# Nanobody design against a bacterial Rieske domain-containing protein

Target, a Rieske domain-containing protein from Bacteria: MKFLCDINALQNDSVVCAIGFSKNAKQYIVISQGKRIFVYRNRCPHLNKTLNPQDQQLLDLHNNFIFCANHSALFTIDQGLCIKGPCTGQYLQKVASKVVGQQLLIDS

Starting nanobody (numbered sequentially, as is the target): QVQLQESGGGLVQAGGSLRLSCAASGSISGLILMDWDRQAPGKQRELVATIWAGGRTNYADSVKGRFTISRDNAKNTVYLQMNSLKPEDTAVYYCNAFLSRGPGRYREYWGQGTQVTVSS

The two are predicted to dock like this:
């Protein structure tokens, strides 16, 4: 597993857009909701593009859904399931993750 | 309970304009977005335009530059200004609202539709 970020960067139902090598800084989406952490690849299933190509906010105003800025898709936070848009029924790619001490690790 | 009522459809010449309205009755608390979809005879329903609760808009490529979605929050009404209409825009236009009811919980509402016919 690789280090992704410090869990202290994840405050209260937040999205921390992905941390990777300097050239690929937007590879992962990390969402903290309640006491749970969800990690997905930052790629839309329909267009194979990042969800936020212009650094747009990835959560709706109520912090209940992930949205793709490219074509109006909504995804559930806990499953990455597309519930509205052209990719309905498809999923964001889950990334296996683990918290060890203060570190979020991923299986990349 | 939310009800959506479309209006403003009709017959128009190619090159003409129409403005559609979608009035929402009931509480739209938790609104995520409202959009316009359309369905032509024998075709699948397609997304035309979206307005997010924060005001951001998105458009289908086929209507970019011709159609404008806007929202009057005081009236709970969404508009679709359709300019430079083409016969290919002929369809039933549906209003849709998508509301959050908490984490992973949502409700979706549809209007009855309004017919737009563009003559050549």
């Amino acid at each position: 597993m690789k280090f992704l970020c410090d869990i202290n960067a994840l405050q209260n139902d937040s999205v921390v857009c992905a941390i990777g090598f300097s050239k690929n800084a937007k590879q992962y989406i990390v969402i903290s909701q309640g006491k749970r952490i969800f990690v997905y690849r930052n790629r839309c299933p329909h267009l194979n593009k990042t969800l936020n190509p212009q650094d747009q906010q990835l959560l709706d105003l109520h912090n209940n859904f992930i949205f793709c800025a490219n074509h109006s898709a909504l995804f559930t936070i806990d499953q990455g399931l597309c519930i509205k848009g052209p990719c309905t029924g498809q999923y964001l790619q889950k990334v296996a993750s683990k918290v060890v001490g203060q570190q979020l690790l991923i299986d990349s | 309970q939310v009800q959506l009522q479309e209006s403003g459809g009709g017959l128009v010449q190619a090159g003409g304009s129409l403005r559609l309205s979608c009035a929402a009755s009931g509480s739209i608390s938790g609104l995520i977005l409202m959009d316009w979809d359309r369905q032509a005879p024998g075709k699948q329903r397609e997304l035309v335009a979206t307005i997010w609760a924060g005001g951001r808009t998105n458009y289908a490529d086929s209507v970019k530059g011709r159609f404008t979605i806007s929202r009057d929050n005081a009236k709970n009404t969404v508009y679709l200004q359709m300019n430079s209409l083409k016969p290919e825009d002929t369809a039933v236009y549906y209003c849709n609202a998508f509301l959050s009811r908490g984490p992973g919980r949502y409700r979706e509402y549809w209007g009855q539709g309004t017919q737009v016919t563009v003559s050549s």

All structures and outcomes here were computed rather than measured, so every statement about binding is a prediction from a modeled interface.

## The CDR3 loop

The first variant carried P103A. In the starting design, which served as the reference, Pro103 of CDR3 only grazed target Gln33 and Asn64. The variant ranked worse. Its complex could not be modeled reliably, and such light contacts do little to explain the loss. Proline restricts the backbone, so it may have helped hold the loop in shape.

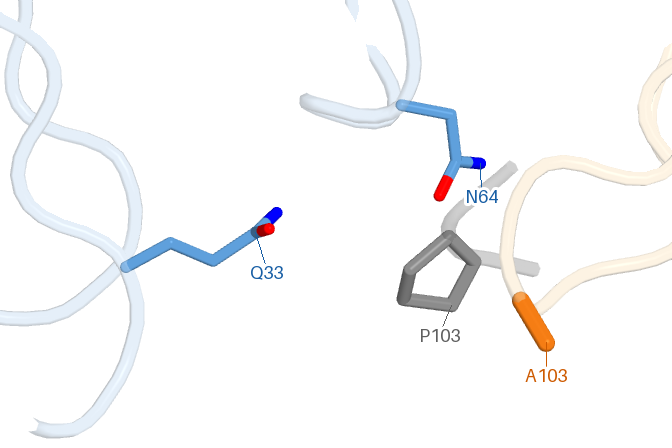
P103A near target Gln33 and Asn64, with the old side chain in gray, the new one in orange and target residues in blue. Only one of the repeated predictions is pictured each time, with dashes for its possible hydrogen bonds; only those that persist from model to model count as bonds in the text.

F98Q+Y106F changed two aromatic residues of CDR3. Phe98 lay against target Leu74, Ile83 and Lys84, and Tyr106 against target Phe65 and Ile83. The calculation strongly disfavored the pair and gave no dependable binding geometry. A polar glutamine is probably a poor substitute for a phenyl ring on this largely hydrophobic patch, although the loss of the tyrosine hydroxyl may also have mattered.

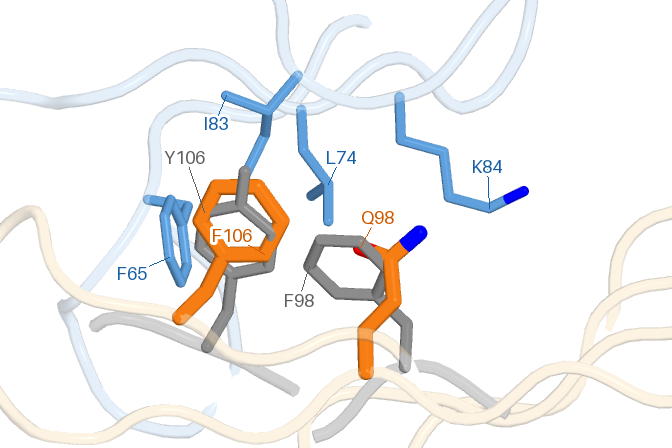
F98Q+Y106F with target Phe65, Leu74, Ile83 and Lys84.

F98L+S100Q again replaced Phe98, this time along with Ser100, which formed a hydrogen bond to target Asn64. It ranked far worse than the reference, and its placement on the target was uncertain. Leucine is hydrophobic but covers less surface than phenylalanine, while glutamine may be too long to reproduce the serine's bond. Either could account for the result.

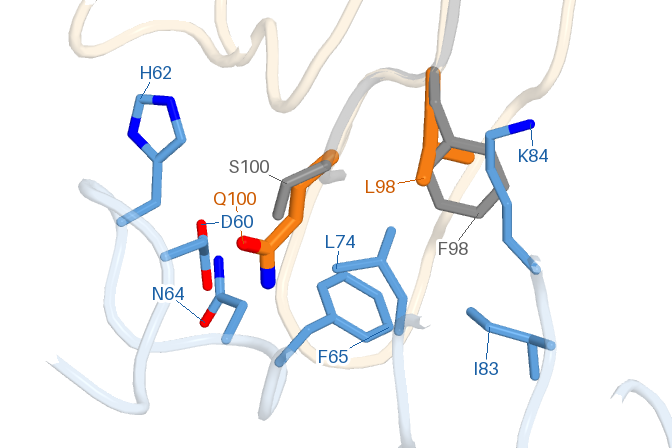
F98L+S100Q laid onto the reference pose, with target Asp60, His62, Asn64, Phe65, Leu74, Ile83 and Lys84.

G102F added a ring to CDR3 where Gly102 had made only glancing contact with target Asn64 and Phe65. This variant underperformed in silico, and no new contacts could be assigned with confidence. The loop may have needed the backbone freedom of glycine, or lacked room for a large side chain.

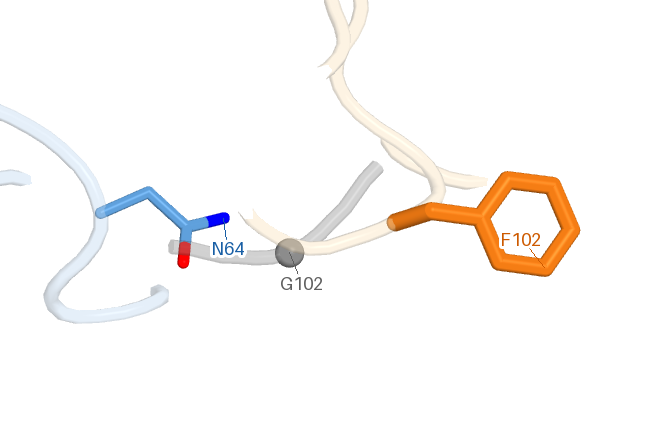
G102F beside target Asn64.

## CDR1 and CDR3 around target Phe65 and Lys84

L33S+Y106P altered Leu33 of CDR1, which rested against target Lys84, and Tyr106, the CDR3 neighbor of target Phe65 and Ile83. The combination ranked worse and yielded no trustworthy model of the complex. Both mutations removed side-chain bulk, so less complete coverage of the target's strands is a plausible cause.

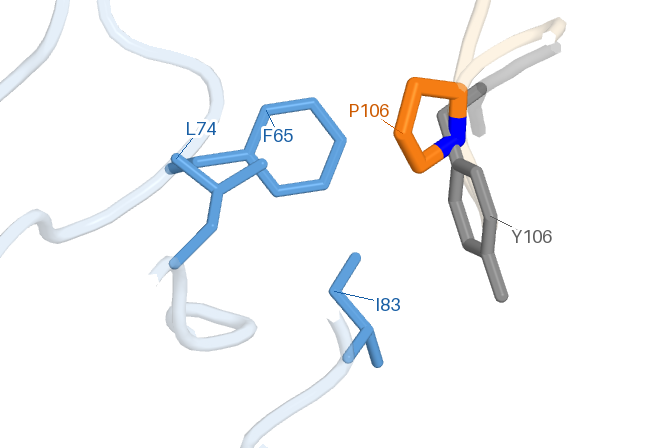
The Y106P mutation with target Phe65, Leu74 and Ile83.

I32H+L33S changed adjacent CDR1 residues: Ile32, which leaned on target Phe65 and Leu74, and Leu33, beside target Lys84. Together the mutations were predicted to weaken binding greatly. The binding mode was left unresolved, but exchanging aliphatic side chains for polar ones probably spoiled the hydrophobic fit. Neither mutation was tested alone.

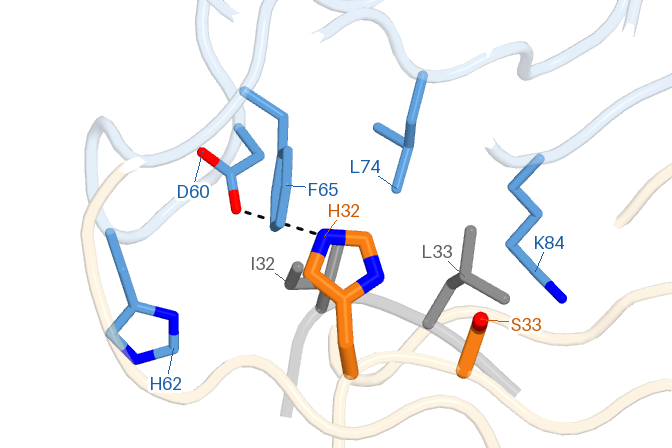
I32H+L33S with target Asp60, His62, Phe65, Leu74 and Lys84.

Y106M changed only the CDR3 tyrosine that covered target Phe65 and Ile83. It ranked far worse than the reference, with no reliable pose. A flexible methionine apparently could not stand in for a broad, rigid ring, a reading that fits the other variants at this position without explaining them fully. The contacts do not show why this loss exceeded that of L33S+Y106P.

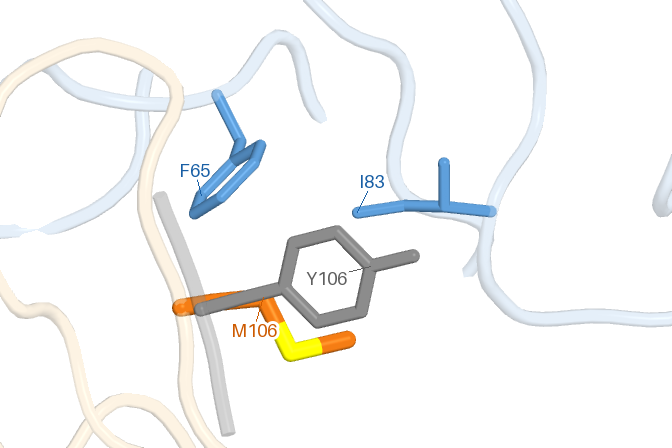
Y106M with target Phe65 and Ile83.

## CDR2 near target Ala69 and Ser72

T50I replaced Thr50 of CDR2, which sat against target Ser72 and hydrogen-bonded to it. The mutation was heavily disfavored by the calculation, and the nanobody could not be placed with confidence. Isoleucine is branched like threonine but is larger and has no hydroxyl. It may have crowded the target serine while offering it no polar partner.

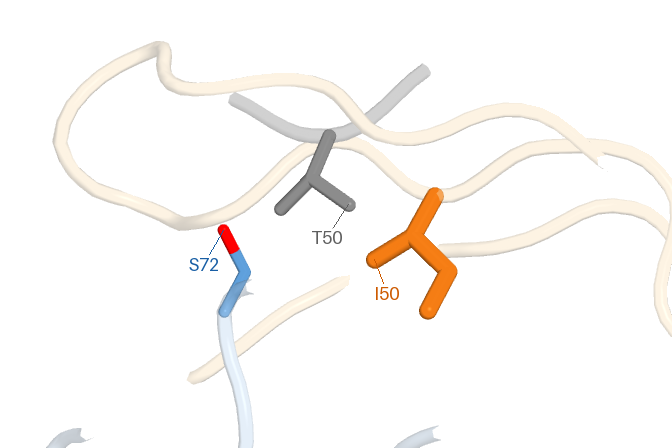
T50I next to target Ser72.

R56K+R105N exchanged two arginines. Arg56 of CDR2 touched target Ala69 and donated a hydrogen bond to its backbone, whereas Arg105 of CDR3 merely brushed target Phe65. The variant underperformed by a wide margin in silico, leaving its contacts uncertain. Lysine keeps the charge of arginine but lacks its flat guanidinium group, which may have mattered at position 56. An effect of Asn105 on CDR3 could not be excluded.

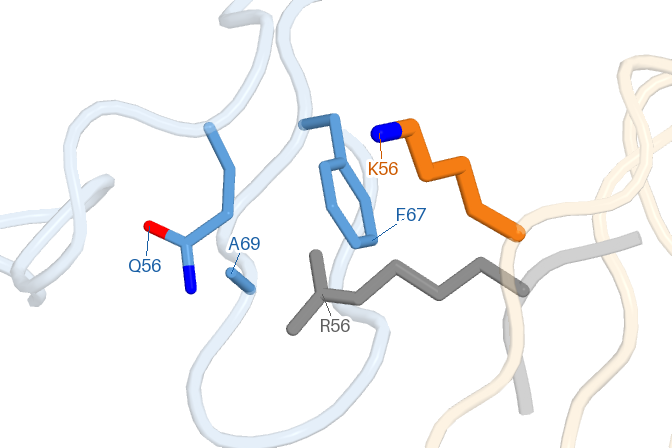
The R56K mutation with target Gln56, Phe67 and Ala69.

## Target Lys84 and the edges of CDR1 and CDR2

G30M+D35K changed both Gly30, in faint contact with target His62, and Asp35, the CDR1 residue that formed a salt bridge with target Lys84. It ranked far worse, and no convincing complex emerged. The charge reversal would set one lysine against another, which makes it the likelier cause, though the added methionine was not assessed separately.

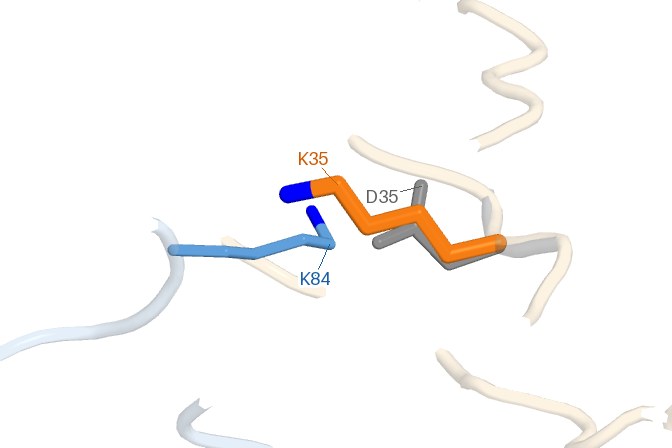
The D35K mutation laid onto the reference pose, with target Lys84.

D35F+N58A replaced the same salt-bridging aspartate together with Asn58 of CDR2, which hydrogen-bonded to the backbone of target Ala69. Binding was predicted to weaken sharply. There was no secure model to inspect, but neither new side chain can form the original polar bond. The charge of target Lys84 may have been left poorly compensated.

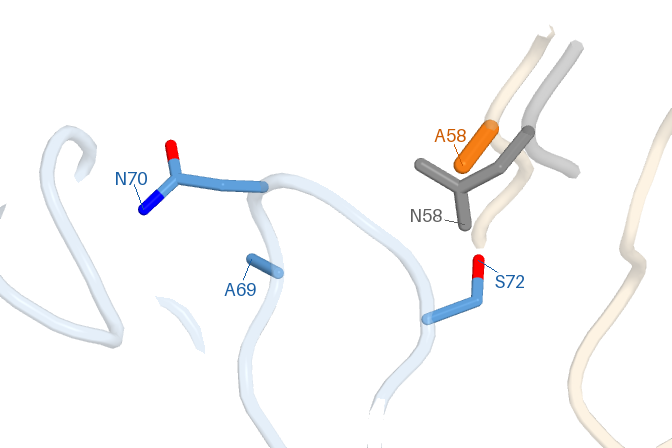
The N58A mutation with target Ala69, Asn70 and Ser72.

L33Y+A53L enlarged Leu33, which lay along target Lys84, and Ala53 of CDR2, which just reached target Leu61. This pair also ranked far worse than the reference, without a well-defined pose. Crowding at either site is a reasonable guess. None of the mutations up to this point was carried forward.

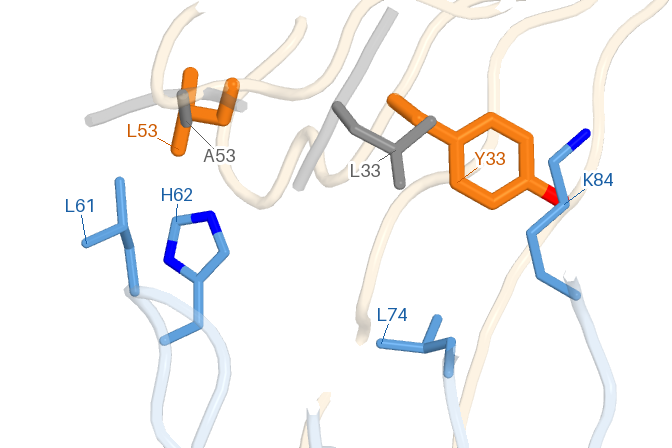
L33Y+A53L with target Leu61, His62, Leu74 and Lys84.

## The rim of CDR3

R105D reversed the charge of Arg105, whose contact with target Phe65 was marginal. The variant outperformed the starting design in silico and became the reference.

Asp105 made no persistent contact with the target, but the nanobody shifted its pose. Binder Ile32 now met target Asn63, binder Asp35 hydrogen-bonded to target Ser72, and Leu47 of the framework settled against target His71. In exchange, Ile32 left target Leu74, and hydrogen bonds were lost between the binder's Leu31 backbone and target His62 and between binder Thr50 and target Ser72. The benefit was presumably indirect, perhaps through loop shape or overall charge, since no contact of Asp105 explains it.

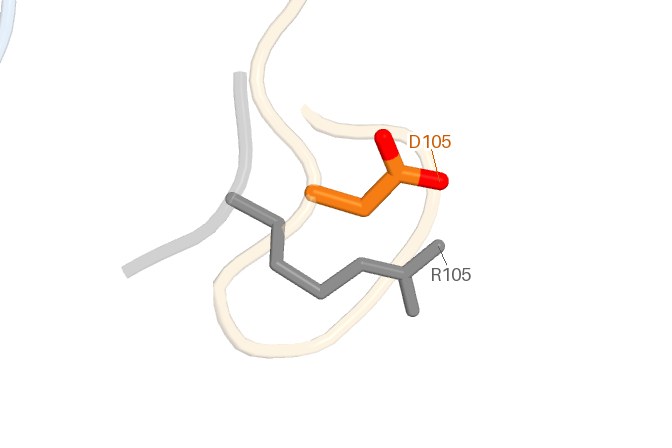
R105D with the old binder laid onto the new pose and no target residue close enough to be drawn.

## CDR2 and CDR1 along the target from Gln57 to Ser72

W52L+R56Q was made on the R105D background. In that pose, Trp52 of CDR2 lay against target Asp60, Phe67 and Leu74, and binder Arg56 hydrogen-bonded to target Gln57. The calculation favored the variant, and both mutations passed into the new reference.

Leu52 kept contact with target Asp60 and Phe67 but not Leu74, while binder Gln56 bonded to the backbone of target Gln57. Binder Thr50 again touched and hydrogen-bonded to target Ser72, and binder Asn58 regained its bond to the backbone of target Ala69. Meanwhile, binder Asp35 and Leu47 lost their contacts with target Ser72, and binder Asp61 moved off target Gln54. The smaller leucine may have let CDR2 seat more closely, but the gain could not be assigned to either mutation alone.

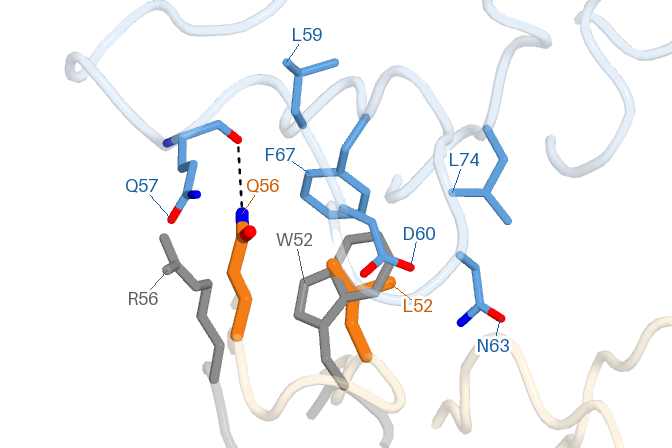
W52L+R56Q with target Gln57, Leu59, Asp60, Asn63, Phe67 and Leu74.

L31V shortened a CDR1 side chain that only skimmed target Asn63. The variant ranked about level with the reference and was not kept. Val31 made the same slight contact, which suggests that this side chain contributed little to the interface.

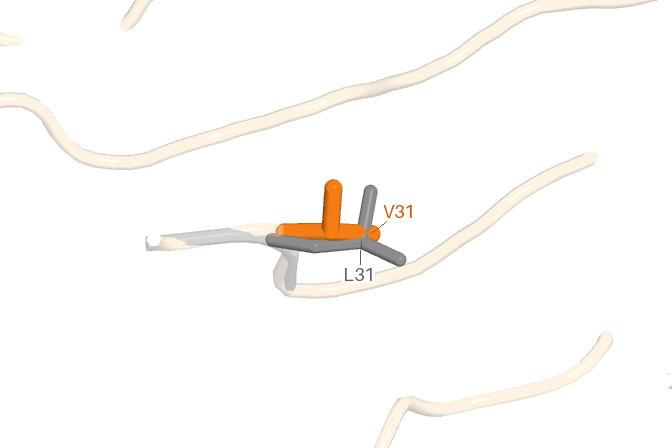
L31V, with no target residue near enough to be drawn.

A53S+Q56R added a hydroxyl to Ala53, which lightly touched target His62 and Asn63, and restored arginine in place of binder Gln56, which bonded to the backbone of target Gln57. The pair was predicted to strengthen binding, and this variant became the reference.

Ser53 formed a hydrogen bond to target Asn63. Arg56 preserved the backbone bond and also lay against target Gln57 and Phe67. Serine probably supplied a polar partner with little added bulk, while the longer arginine covered more surface. Both gained contacts, so their contributions could not be separated.

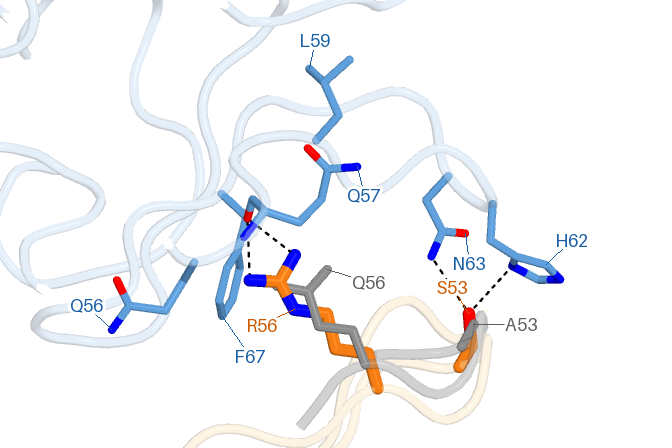
A53S+Q56R with target Gln56, Gln57, Leu59, His62, Asn63 and Phe67.

T50Y placed an aromatic ring where Thr50 nestled against target Ser72 and hydrogen-bonded to it. It ranked far worse than the reference, gave no credible pose and was discarded. Tyrosine has a hydroxyl but holds it much farther from the backbone. Both larger residues tried here were disfavored, whereas R105D had ranked better despite losing the threonine's hydrogen bond, so limited space seems the best explanation.

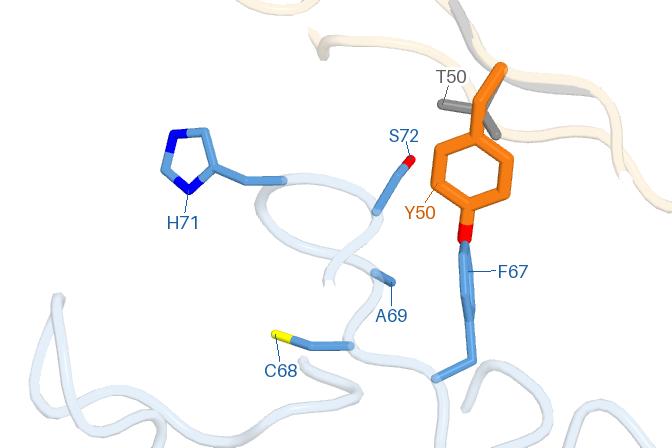
T50Y laid onto the reference pose, with target Phe67, Cys68, Ala69, His71 and Ser72.

## The whole interface

The best design was W52L+A53S+R105D, with position 56 back at its original arginine. It ranked far better than the start, and its interface was predicted with confidence.

Final sequence: QVQLQESGGGLVQAGGSLRLSCAASGSISGLILMDWDRQAPGKQRELVATILSGGRTNYADSVKGRFTISRDNAKNTVYLQMNSLKPEDTAVYYCNAFLSRGPGDYREYWGQGTQVTVSS

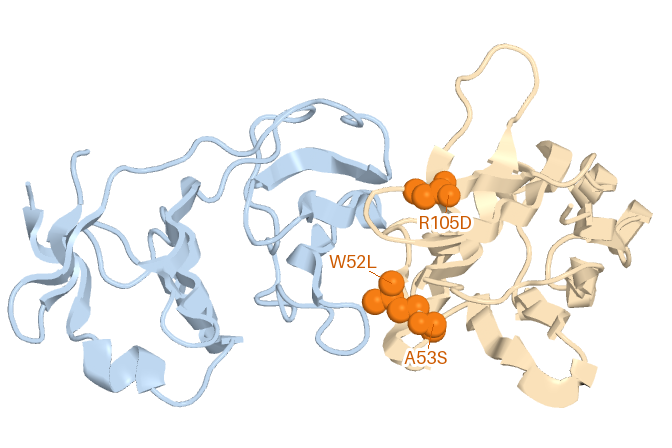
The final complex, with the target in pale blue, the binder in pale orange and side chains that differ from the start as orange spheres.

The predictions favored a binder that covered the target's strands with hydrophobic side chains: aromatic Phe98 and Tyr106 and aliphatic Ile32 and Leu33, spread over target Phe65, Leu74, Ile83 and Lys84. The charge of that lysine was met by salt bridges from binder Asp35 and Glu108, along with a hydrogen bond from Asn96.

In CDR2, the favored arrangement had a small, polar Thr50 at target Ser72, leucine at position 52 against target Asp60 and Phe67, and serine at 53 bonded to target Asn63. A long Arg56 reached target Gln57 and Phe67, and Asn58 bonded to target Ser72 and the Ala69 backbone. Framework Leu47 and Lys64 extended the interface to target His71 and Gln54, respectively. In CDR3, aspartate was preferred to arginine at 105 despite having no steady target contact.

The calculation argued against larger residues at binder position 50, methionine in place of Tyr106, and the changes tried at Gly102 and Pro103. With less certainty, because the mutations came in pairs, it also argued against losing the ring at 98 or the acid at 35, and against making positions 32 and 33 polar.